Designing a minibinder against penicillin-binding protein 4

The surface that the binder covered on penicillin-binding protein 4 from Lentisphaerota was a mixture of helices, loops and short stretches of strand, with exposed aromatic side chains lying among charged ones. The binder was a largely helical protein of 93 residues. All structures and binding effects described here were computed, and none was measured.

The target sequence, possibly one domain of the full protein: MSEIDAILQAEIDDRVINGAAVLAGTVDDDVFSLCVGHAENTRQVPMHLDTIIDVASVTKAAAGVTALLVCHSRGLIDFDAPFTEYLPDFQAKLFRPITVRELANHTSGFGDVPGQKQRLYFDESGAQMLRSMLITPPPRPPTAHADYACWNYILLAMILERCTGSSFPDFCEKEIFQPLGMADSRLGQSPPTGGQERLAQTMGTDAPGQISDFVAARIYRDGGSTANAGLFTTALDLSKLLRCYLRHGAVPGRPRLFSEASFAEAAPDRQSQVDGYRRLGWAIWDKWLHEDAFGSVLLHSGWSGQTILMHLPRKFFAIVLTTRCGDYERAKRSRFAIIERLLR

The starting binder: MSRIFDYDDFDSESYNELEQDMIEVLEYMAEKSGDPKLIQELADILEELYDSGKLWKYFGYDEDENDPFLSHMFFLYFNKSLEEIINFFKNLL

Structure prediction before any mutation:
């Protein structure tokens, strides 16, 4: 029994998680895999590497940032342009020239809009929420530190739809998931599986295959799109995406997903502020990770128990997907303890 | 920490973001449901969970990703009765 198996079994025994899937490897080979416990507890559905799970905020990086890099590579988007150039319903004279980059890295100032949570959660319809967004500029200029807000990634999905002429889910399916062979990945709803034996149930849902984030669930239910949450995927499919990043956008035997220049926009940078932690939208460090990783990693976590990480110099990835049911900090610390062991 | 929410006599002394979210969601539910005894029972349970630190440990206070407390509360509100919501939070005590 590995040290990683022992960590996960203790988290299950103490009811911090119901189950986990761990996958790690290089650009060419898987070097570690482990599945324990349950994807869904009522019927005791086992966790597997191909279990389909809502990855919550991992969606922002895996789908949102990846789509930005594809569009940037094709010359469809300028990260340093004001976002109002792409969204004409947002009138430029009401909004200051907040850039696409400032949305992506959470420095736009939208995280500081008074009453933002009231508008996102308490407005009774998606139409009311959208009207509120159209007339609500942030009260101050872009911030020096990331100020995390789903508002930023709601806007980014709209920008991506305008730049591509496609819905955000359809663009990601055609231009990201299919080229990478991510057949079990889908935005806004779980992919069809023929039953529930491959579906996880995450916190904040009533059944397997439901989106945990209320705002994303409401947007998708009402026929809209967002990049803040709502990606369903597997450890196996995420490994294909992370390998593409480790290859700087190259896809063996196929056209590149994005250019080297576009990859450089997301690459970690030791000049980033420690408190900011963001490179285009990927986190570049976490307090539970050893300090020598700073400047070498891209990562993102989800509140319901997911962490994905790339160590770019080592060309190594780690994926830890759990069905968290208990203490947030303990669960997160355990995922990073696993990743640290995988990196050694 | 003093009383955060009283259905019949509201007075807030705090600027804590989670505490404000608790007050706002309770006010929303009170407006929509109209059962003051059940809303007060829920408020008392949430206050105990908040004061003990269990509320933010469950939802992940330090991340601020997707605002998981509000997301969960609105999921429960639209899918469960007030009694079921109360029982969910009692089980976290």
């Amino acid at each position: 029994m590995s040290e990683i198996d022992a960590i996960l079994q203790a988290e299950i025994d103490d009811r911090v998680i119901n189950g986990a899937a761990v996958l790690a490897g290089t650009v060419d080979d898987d070097v570690f895999s482990l599945c324990v416990g349950h994807a869904e507890n009522t019927r005791q559905v086992p966790m597997h590497l191909d279990t389909i799970i809502d990855v919550a905020s991992v969606t922002k990086a895996a789908a949102g940032v990846t789509a930005l890099l594809v569009c940037h590579s094709r010359g469809l988007i300028d990260f340093d342009a004001p976002f109002t150039e792409y969204l004409p319903d947002f009138q430029a004279k009401l909004f200051r020239p907040i850039t696409v980059r400032e949305l992506a890295n959470h420095t736009s100032g939208f995280g500081d809009v008074p009453g933002q949570k009231q508008r996102l959660y308490f407005d009774e319809s998606g139409a009311q929420m959208l009207r509120s967004m159209l007339i609500t500029p942030p009260p101050r200029p872009p911030t020096a530190h990331a100020d995390y807000a789903c508002w930023n990634y709601i806007l980014l999905a709209m920008i991506l739809e305008r730049c591509t002429g496609s819905s955000f889910p359809d663009f990601c399916e055609k231009e990201i998931f299919q080229p990478l062979g991510m057949a079990d990945s889908r935005l806004g709803q779980s992919p069809p599986t023929g039953g529930q034996e491959r579906l996880a149930q995450t916190m904040g849902t009533d059944a397997p295959g439901q989106i945990s984030d209320f705002v994303a669930a409401r947007i998708y239910r009402d026929g809209g799109s967002t990049a803040n949450a709502g990606l369903f995927t597997t450890a196996l499919d995420l490994s294909k995406l992370l390998r593409c990043y480790l290859r700087h956008g190259a896809v063996p035997g196929r056209p590149r997903l994005f250019s080297e220049a576009s990859f450089a926009e997301a690459a970690p940078d030791r000049q980033s502020q420690v408190d900011g932690y963001r490179r285009l939208g990927w986190a570049i460090w976490d307090k539970w990770l050893h300090e020598d990783a700073f400047g070498s990693v891209l990562l993102h976590s989800g509140w319901s128990g997911q962490t994905i990480l790339m160590h770019l110099p080592r060309k190594f990835f780690a994926i830890v997907l759990t069905t968290r049911c208990g203490d947030y900090e303990r669960a997160k610390r355990s995922r990073f303890a696993i990743i640290e062991r995988l990196l050694r | 920490m003093s009383r955060i929410f009283d259905y019949d006599d509201f007075d807030s002394e705090s600027y804590n973001e989670l505490e404000q979210d608790m007050i706002e969601v309770l006010e929303y539910m009170a407006e929509k449901s109209g059962d003051p005894k059940l809303i007060q029972e829920l408020a008392d349970i949430l206050e105990e969970l908040y004061d003990s630190g269990k509320l933010w440990k469950y939802f992940g206070y330090d991340e601020d990703e997707n605002d998981p407390f509000l997301s969960h509360m609105f999921f429960l509100y639209f899918n469960k009765s007030l009694e079921e919501i109360i029982n969910f939070f009692k089980n976290l005590l």

At the start, the binder's first and fourth helices met a target patch formed by K117, Y121, F122 and F214. Its third helix lay against target M203, R324, D327 and Y328, and a loop rich in acidic residues led from that helix into the fourth. Each mutant was made from the working design, meaning the best design so far, and was compared with it.

For F74→M, the model predicted improved binding to the target. F74, in the binder's fourth helix, had rested against target Y121, F122 and F214, and methionine kept the same partners. A flexible hydrophobic chain may have fitted among these rings more easily than another rigid ring did. Elsewhere, binder Y28 gained a hydrogen bond to target E124, and binder E63 was no longer close to the like charge of target D286. The edit entered the working design.

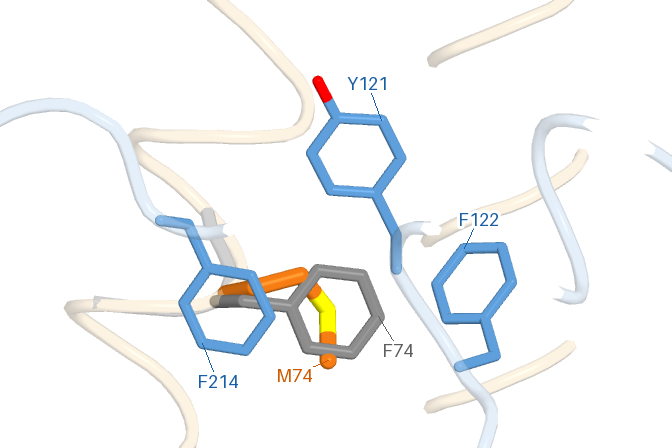
F74→M beside target Y121, F122 and F214, with the old side chain in gray, the new one in orange and target residues in blue. Here and below, any dashes link polar atoms that lie close in one sampled model; some don't hold up in repeat predictions, and the text doesn't count them.

The N66→K mutant was predicted to be better able to bind the target. In the binder's acidic loop, asparagine had touched target Y148 and C150. Lysine gave up C150, stayed against Y148 and formed a salt bridge with target D147, a charge pairing that plausibly explained the gain. Binder Y58 and L70 also picked up packing, although Y28 lost its new hydrogen bond and H72 drew away from target G204. This edit was carried forward too.

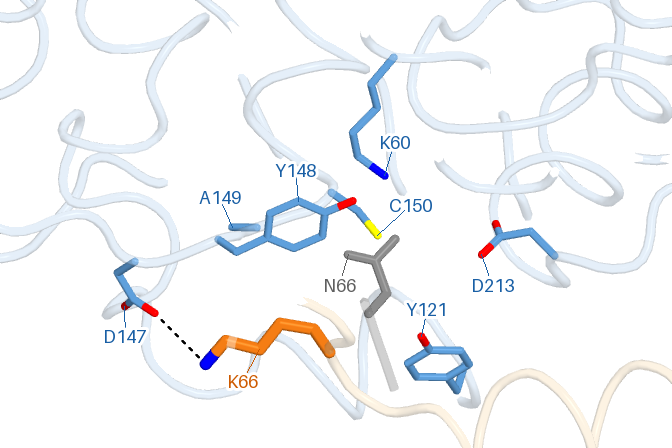
N66→K and its target surroundings, including D147, Y148 and C150.

With D64→E + S71→D + F75→L, the prediction was that binding would improve. In the loop, E64 kept the salt bridge to target R278 and added packing against R278 and Y148. In the fourth helix, D71 preserved serine's contact with target Y121 and its hydrogen bond to the F214 backbone, and also packed against D213 and F214, despite sharing the charge of D213. F75 had lain across target T205, Q210, I211 and S212, whereas the smaller leucine settled on S212 and F214. Because the edits came together, none could be credited alone. All three joined the working design.

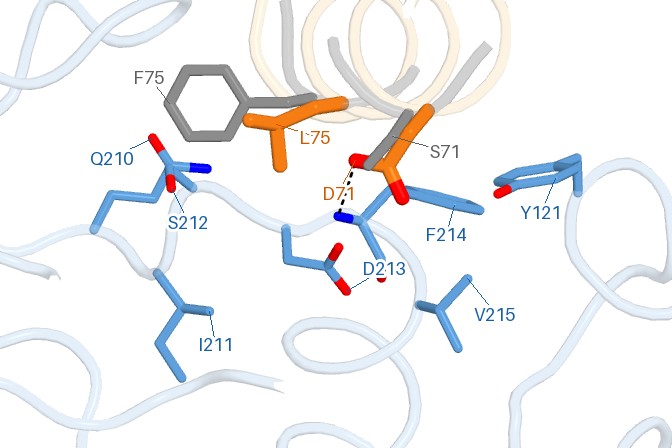
F75→L and S71→D near target Y121 and the stretch from Q210 to V215.

Model output for F78→E indicated impaired binding. Both residues, on the binder's fourth helix, touched target F214, and glutamate added a salt bridge to target R221. An exposed charge pair, competing with water, probably could not repay the loss of one aromatic ring against another. Phenylalanine stayed.

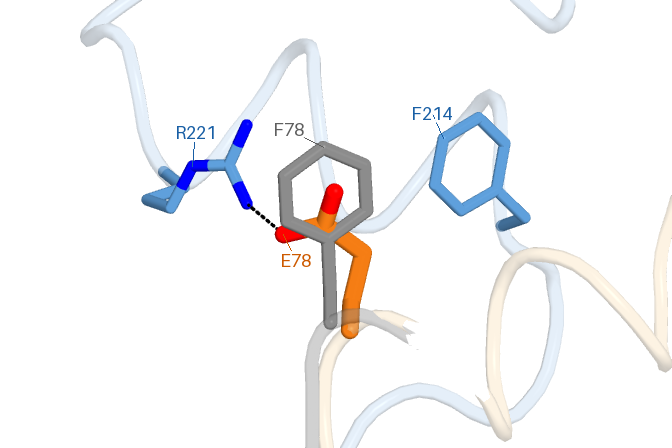
F78→E with target F214 and R221.

The L76→Q mutant was expected to be much less able to bind. Glutamine touched target G204 from the fourth helix just as leucine had, but binder D67 lost its packing on target K117, and L70 its packing on F122. These more distant losses suggested that a polar residue here disturbed how the helix sat. The edit was dropped.

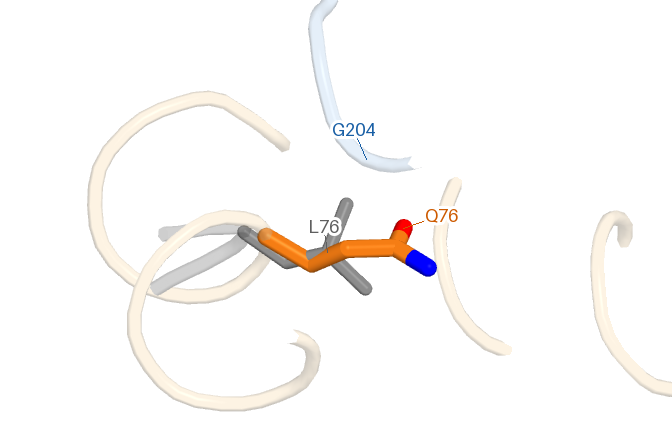
L76→Q next to target G204.

Making L42→I was predicted to compromise binding severely. Neither residue, in the binder's second helix, had steady contact with the target. Yet binder E17 lost its salt bridge to target K117 and Y58 left G326, while H72 and N79 found new contacts. Isoleucine branches close to the backbone and suits helices less well than leucine, so it may have altered the binder's own packing. The contacts alone did not explain so large a loss, and leucine was retained.

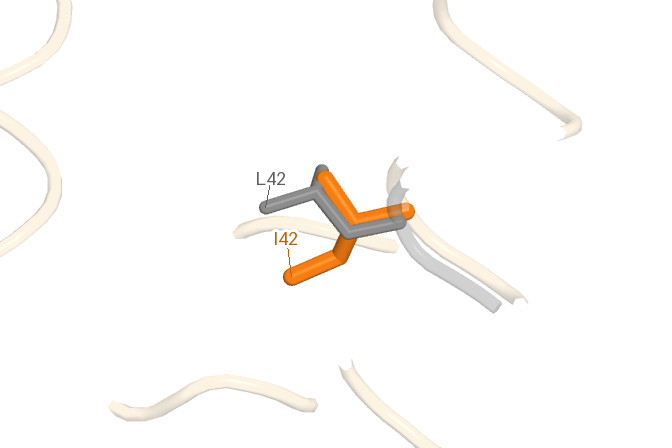
L42→I, with no target residue close enough to be drawn.

For Y58→K, the model predicted impaired binding. From the binder's third helix, tyrosine had covered target M203, C325 and G326. Lysine kept M203 and the backbone-mediated hydrogen bond to R324, and added a hydrogen bond to the C325 backbone, but no longer packed on C325 or G326. The broad ring seemed to be worth more than the extra polar contact, so it stayed.

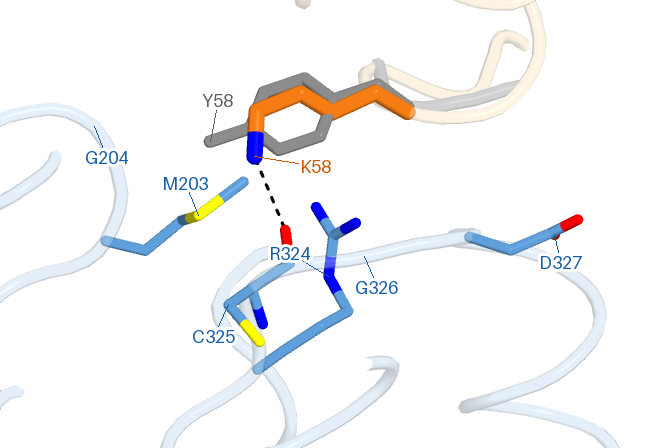
Y58→K with target M203, G204 and R324 through D327.

The G60→R mutant was computed to be less able to bind. Glycine, in the binder's loop, had only grazed target Y328. Arginine reached Y328 and E329 but brought its positive charge near target K287, and neighbouring binder F59 lost its backbone hydrogen bond to W303. Either repulsion or the loss of glycine's backbone freedom could have been responsible. The edit was not kept.

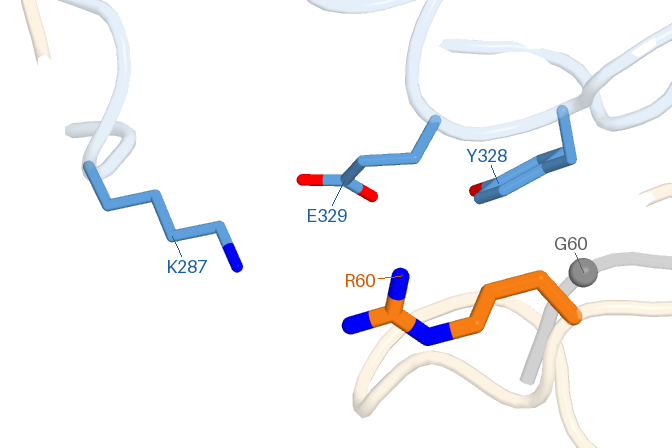
G60→R with target K287, Y328 and E329.

If Y58→K + L76→Q + F78→E were made together, binding was expected to be badly compromised. Binder K58 hydrogen-bonded to the backbone of target C325 but lacked tyrosine's contact with G326. Q76 replaced packing on target G204 with a hydrogen bond to its backbone, and E78 again paired with R221. Meanwhile binder K66, D67 and L70 each lost packing. The new polar contacts did not rescue edits that had fared poorly alone, and the working design was unchanged.

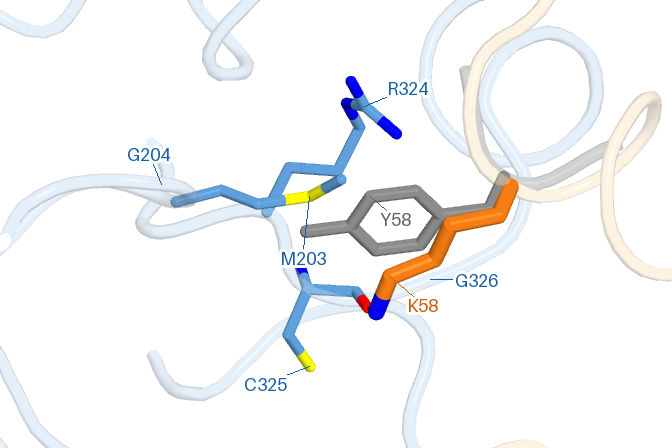
Y58→K in the combined mutant, with target M203, G204, R324, C325 and G326.

Model output for D62→R pointed to impaired binding. This aspartate in the binder's loop had packed against and hydrogen-bonded to target Y328, and formed a salt bridge with K332. Arginine lost all of that and lay near the positive target K117, while binder E65 also left Y328. Reversing the charge apparently removed an anchor for the loop, and aspartate was retained.

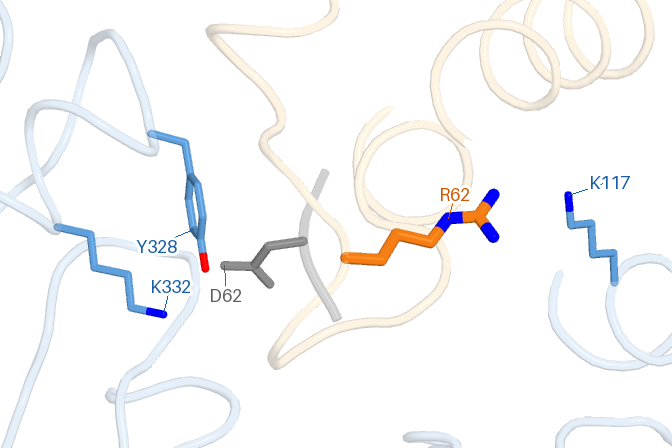
D62→R with target K117, Y328 and K332.

The E17→D mutant was predicted to be less able to bind. Glutamate in the binder's first helix had formed a salt bridge with target K117, while aspartate made no lasting contact. The charge was the same, but a side chain one methylene shorter probably could not span the gap. Glutamate stayed.

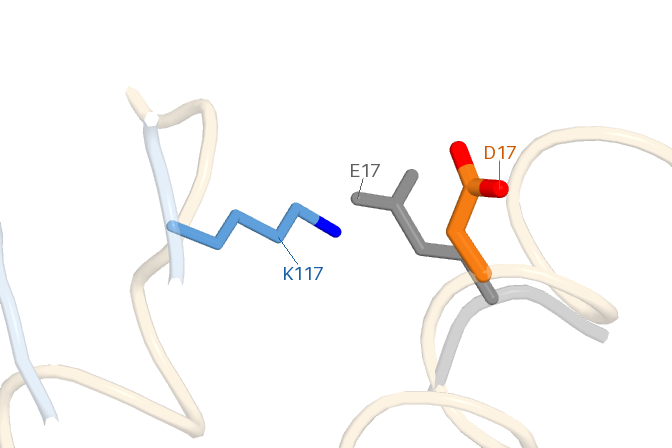
E17→D with target K117.

With D71→V, binding was predicted to be severely compromised, and the model could not place the binder with confidence. Binder D71 had sat against target Y121, D213 and F214, hydrogen-bonding to the F214 backbone as serine had before it. Valine would remove the like charge beside D213, but its side chain cannot form that bond and is a poorer fit in a helix. Without a reliable structure these explanations remained tentative. The edit was discarded.

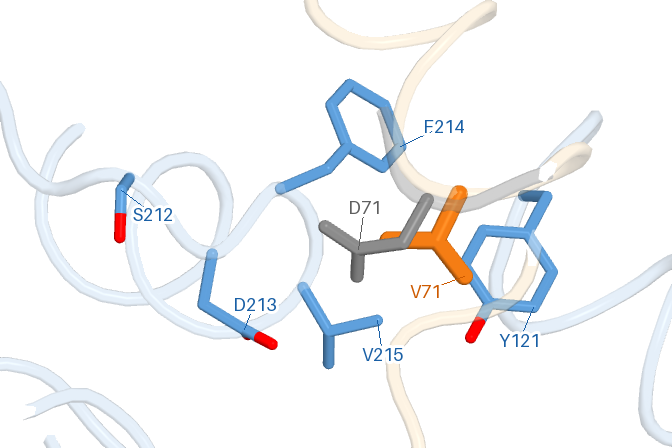
D71→V laid onto the earlier design's pose, with target Y121 and S212 through V215.

For E64→D, the model predicted essentially unaltered binding. Restoring the binder's original loop residue preserved the salt bridge with target R278, although it gave up packing on Y148 and R278 and put a negative charge near target D286. Either acid seemed adequate, which suggested that the earlier three-edit gain owed more to position 71, position 75 or both. The working design kept glutamate.

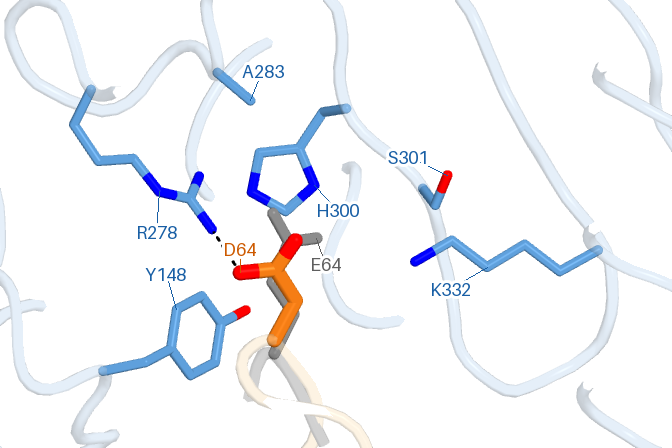
E64→D among target residues including Y148, R278 and K332.

The L76→D mutant was expected to be far less able to bind, and no trustworthy arrangement of the complex emerged. Binder L76 had rested on target G204, which offers no positive charge to offset an aspartate. Taken with the glutamine result, this suggested a need for a hydrophobic side chain, whether for the interface or for the binder's own fold. Leucine stayed.

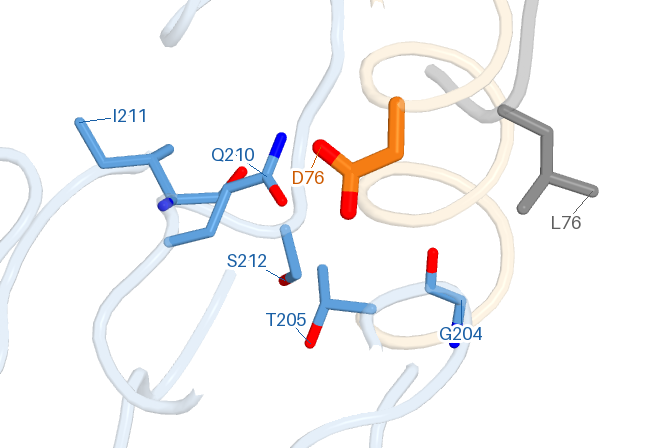
L76→D laid onto the earlier design's pose, with target G204, T205 and Q210 through S212.

Making Y58→L was predicted to compromise binding. Leucine in the binder's third helix retained contact with target M203 and G326 and the hydrogen bond to R324, but lost C325, and binder L70 slipped off target F122. Since lysine had also fallen short, the site seemed to favor the breadth of tyrosine's ring over hydrophobicity alone. The edit was set aside.

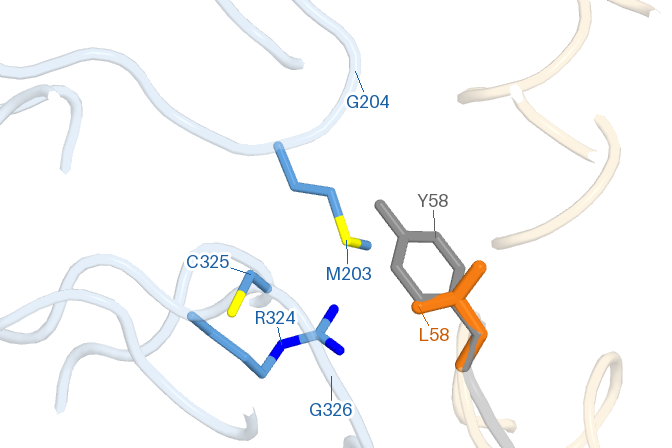
Y58→L with target M203, G204, R324, C325 and G326.

Model output for E24→M showed binding about unchanged. Glutamate in the binder's first helix had leaned on target F122, and methionine touched both F122 and K117. The position may have needed only a chain long enough to reach the ring, charged or not. With no clear gain, the edit was not adopted.

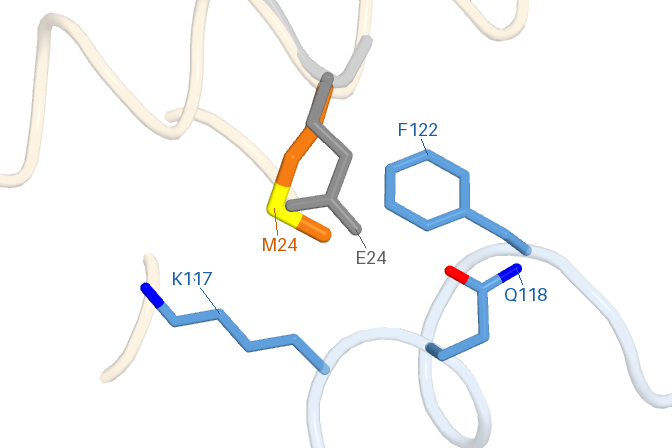
E24→M with target K117, Q118 and F122.

The H72→F mutant was predicted to be less able to bind. Histidine in the binder's fourth helix had packed against target G204 and W303, and phenylalanine added M203. Binder Y58, L75 and F78 gained contacts too, while L70 lost target F122. The larger, nonpolar ring may have nudged the helix, but the contacts gave no clear explanation. Histidine was retained.

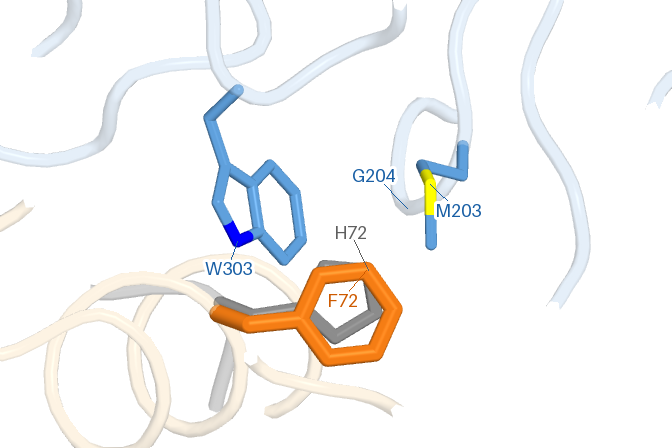
H72→F with target M203, G204 and W303.

The best design overall therefore carried D64→E + N66→K + S71→D + F74→M + F75→L. It was predicted to bind far better than the starting binder, with a confidently modelled interface.

Its sequence: MSRIFDYDDFDSESYNELEQDMIEVLEYMAEKSGDPKLIQELADILEELYDSGKLWKYFGYDEEEKDPFLDHMMLLYFNKSLEEIINFFKNLL

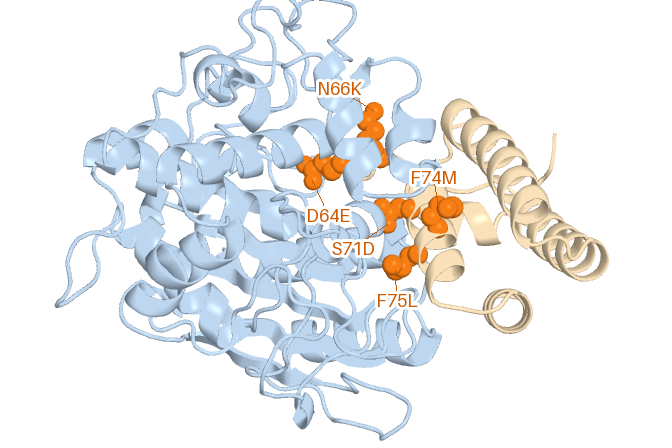
The whole final complex, with the target in pale blue, the binder in pale orange and side chains that differ from the start as orange spheres.

Taken together, the predictions favored hydrophobic cover from the binder's fourth helix over target Y121, F122 and F214, with methionine at 74 and phenylalanine at 78. Leucine at 75 belonged to the best combination but was never tested alone. They also favored a small hydrogen-bonding residue at binder position 71 facing the target's F214 backbone, histidine at 72, leucine at 76, and tyrosine at 58 across target M203, C325 and G326.

Around these contacts, the predictions favored matched charges with enough reach: binder E17 for target K117, D62 for K332, K66 for D147, and either acid at 64 for R278. Binder position 24 accepted glutamate or methionine. They disfavored polar replacements for binder L76 and F78, valine at 71, arginine at 60 or 62, and isoleucine at 42, even though that position lay off the interface. An added salt bridge or hydrogen bond did not improve predicted binding when it came at the cost of a well-placed hydrophobic side chain.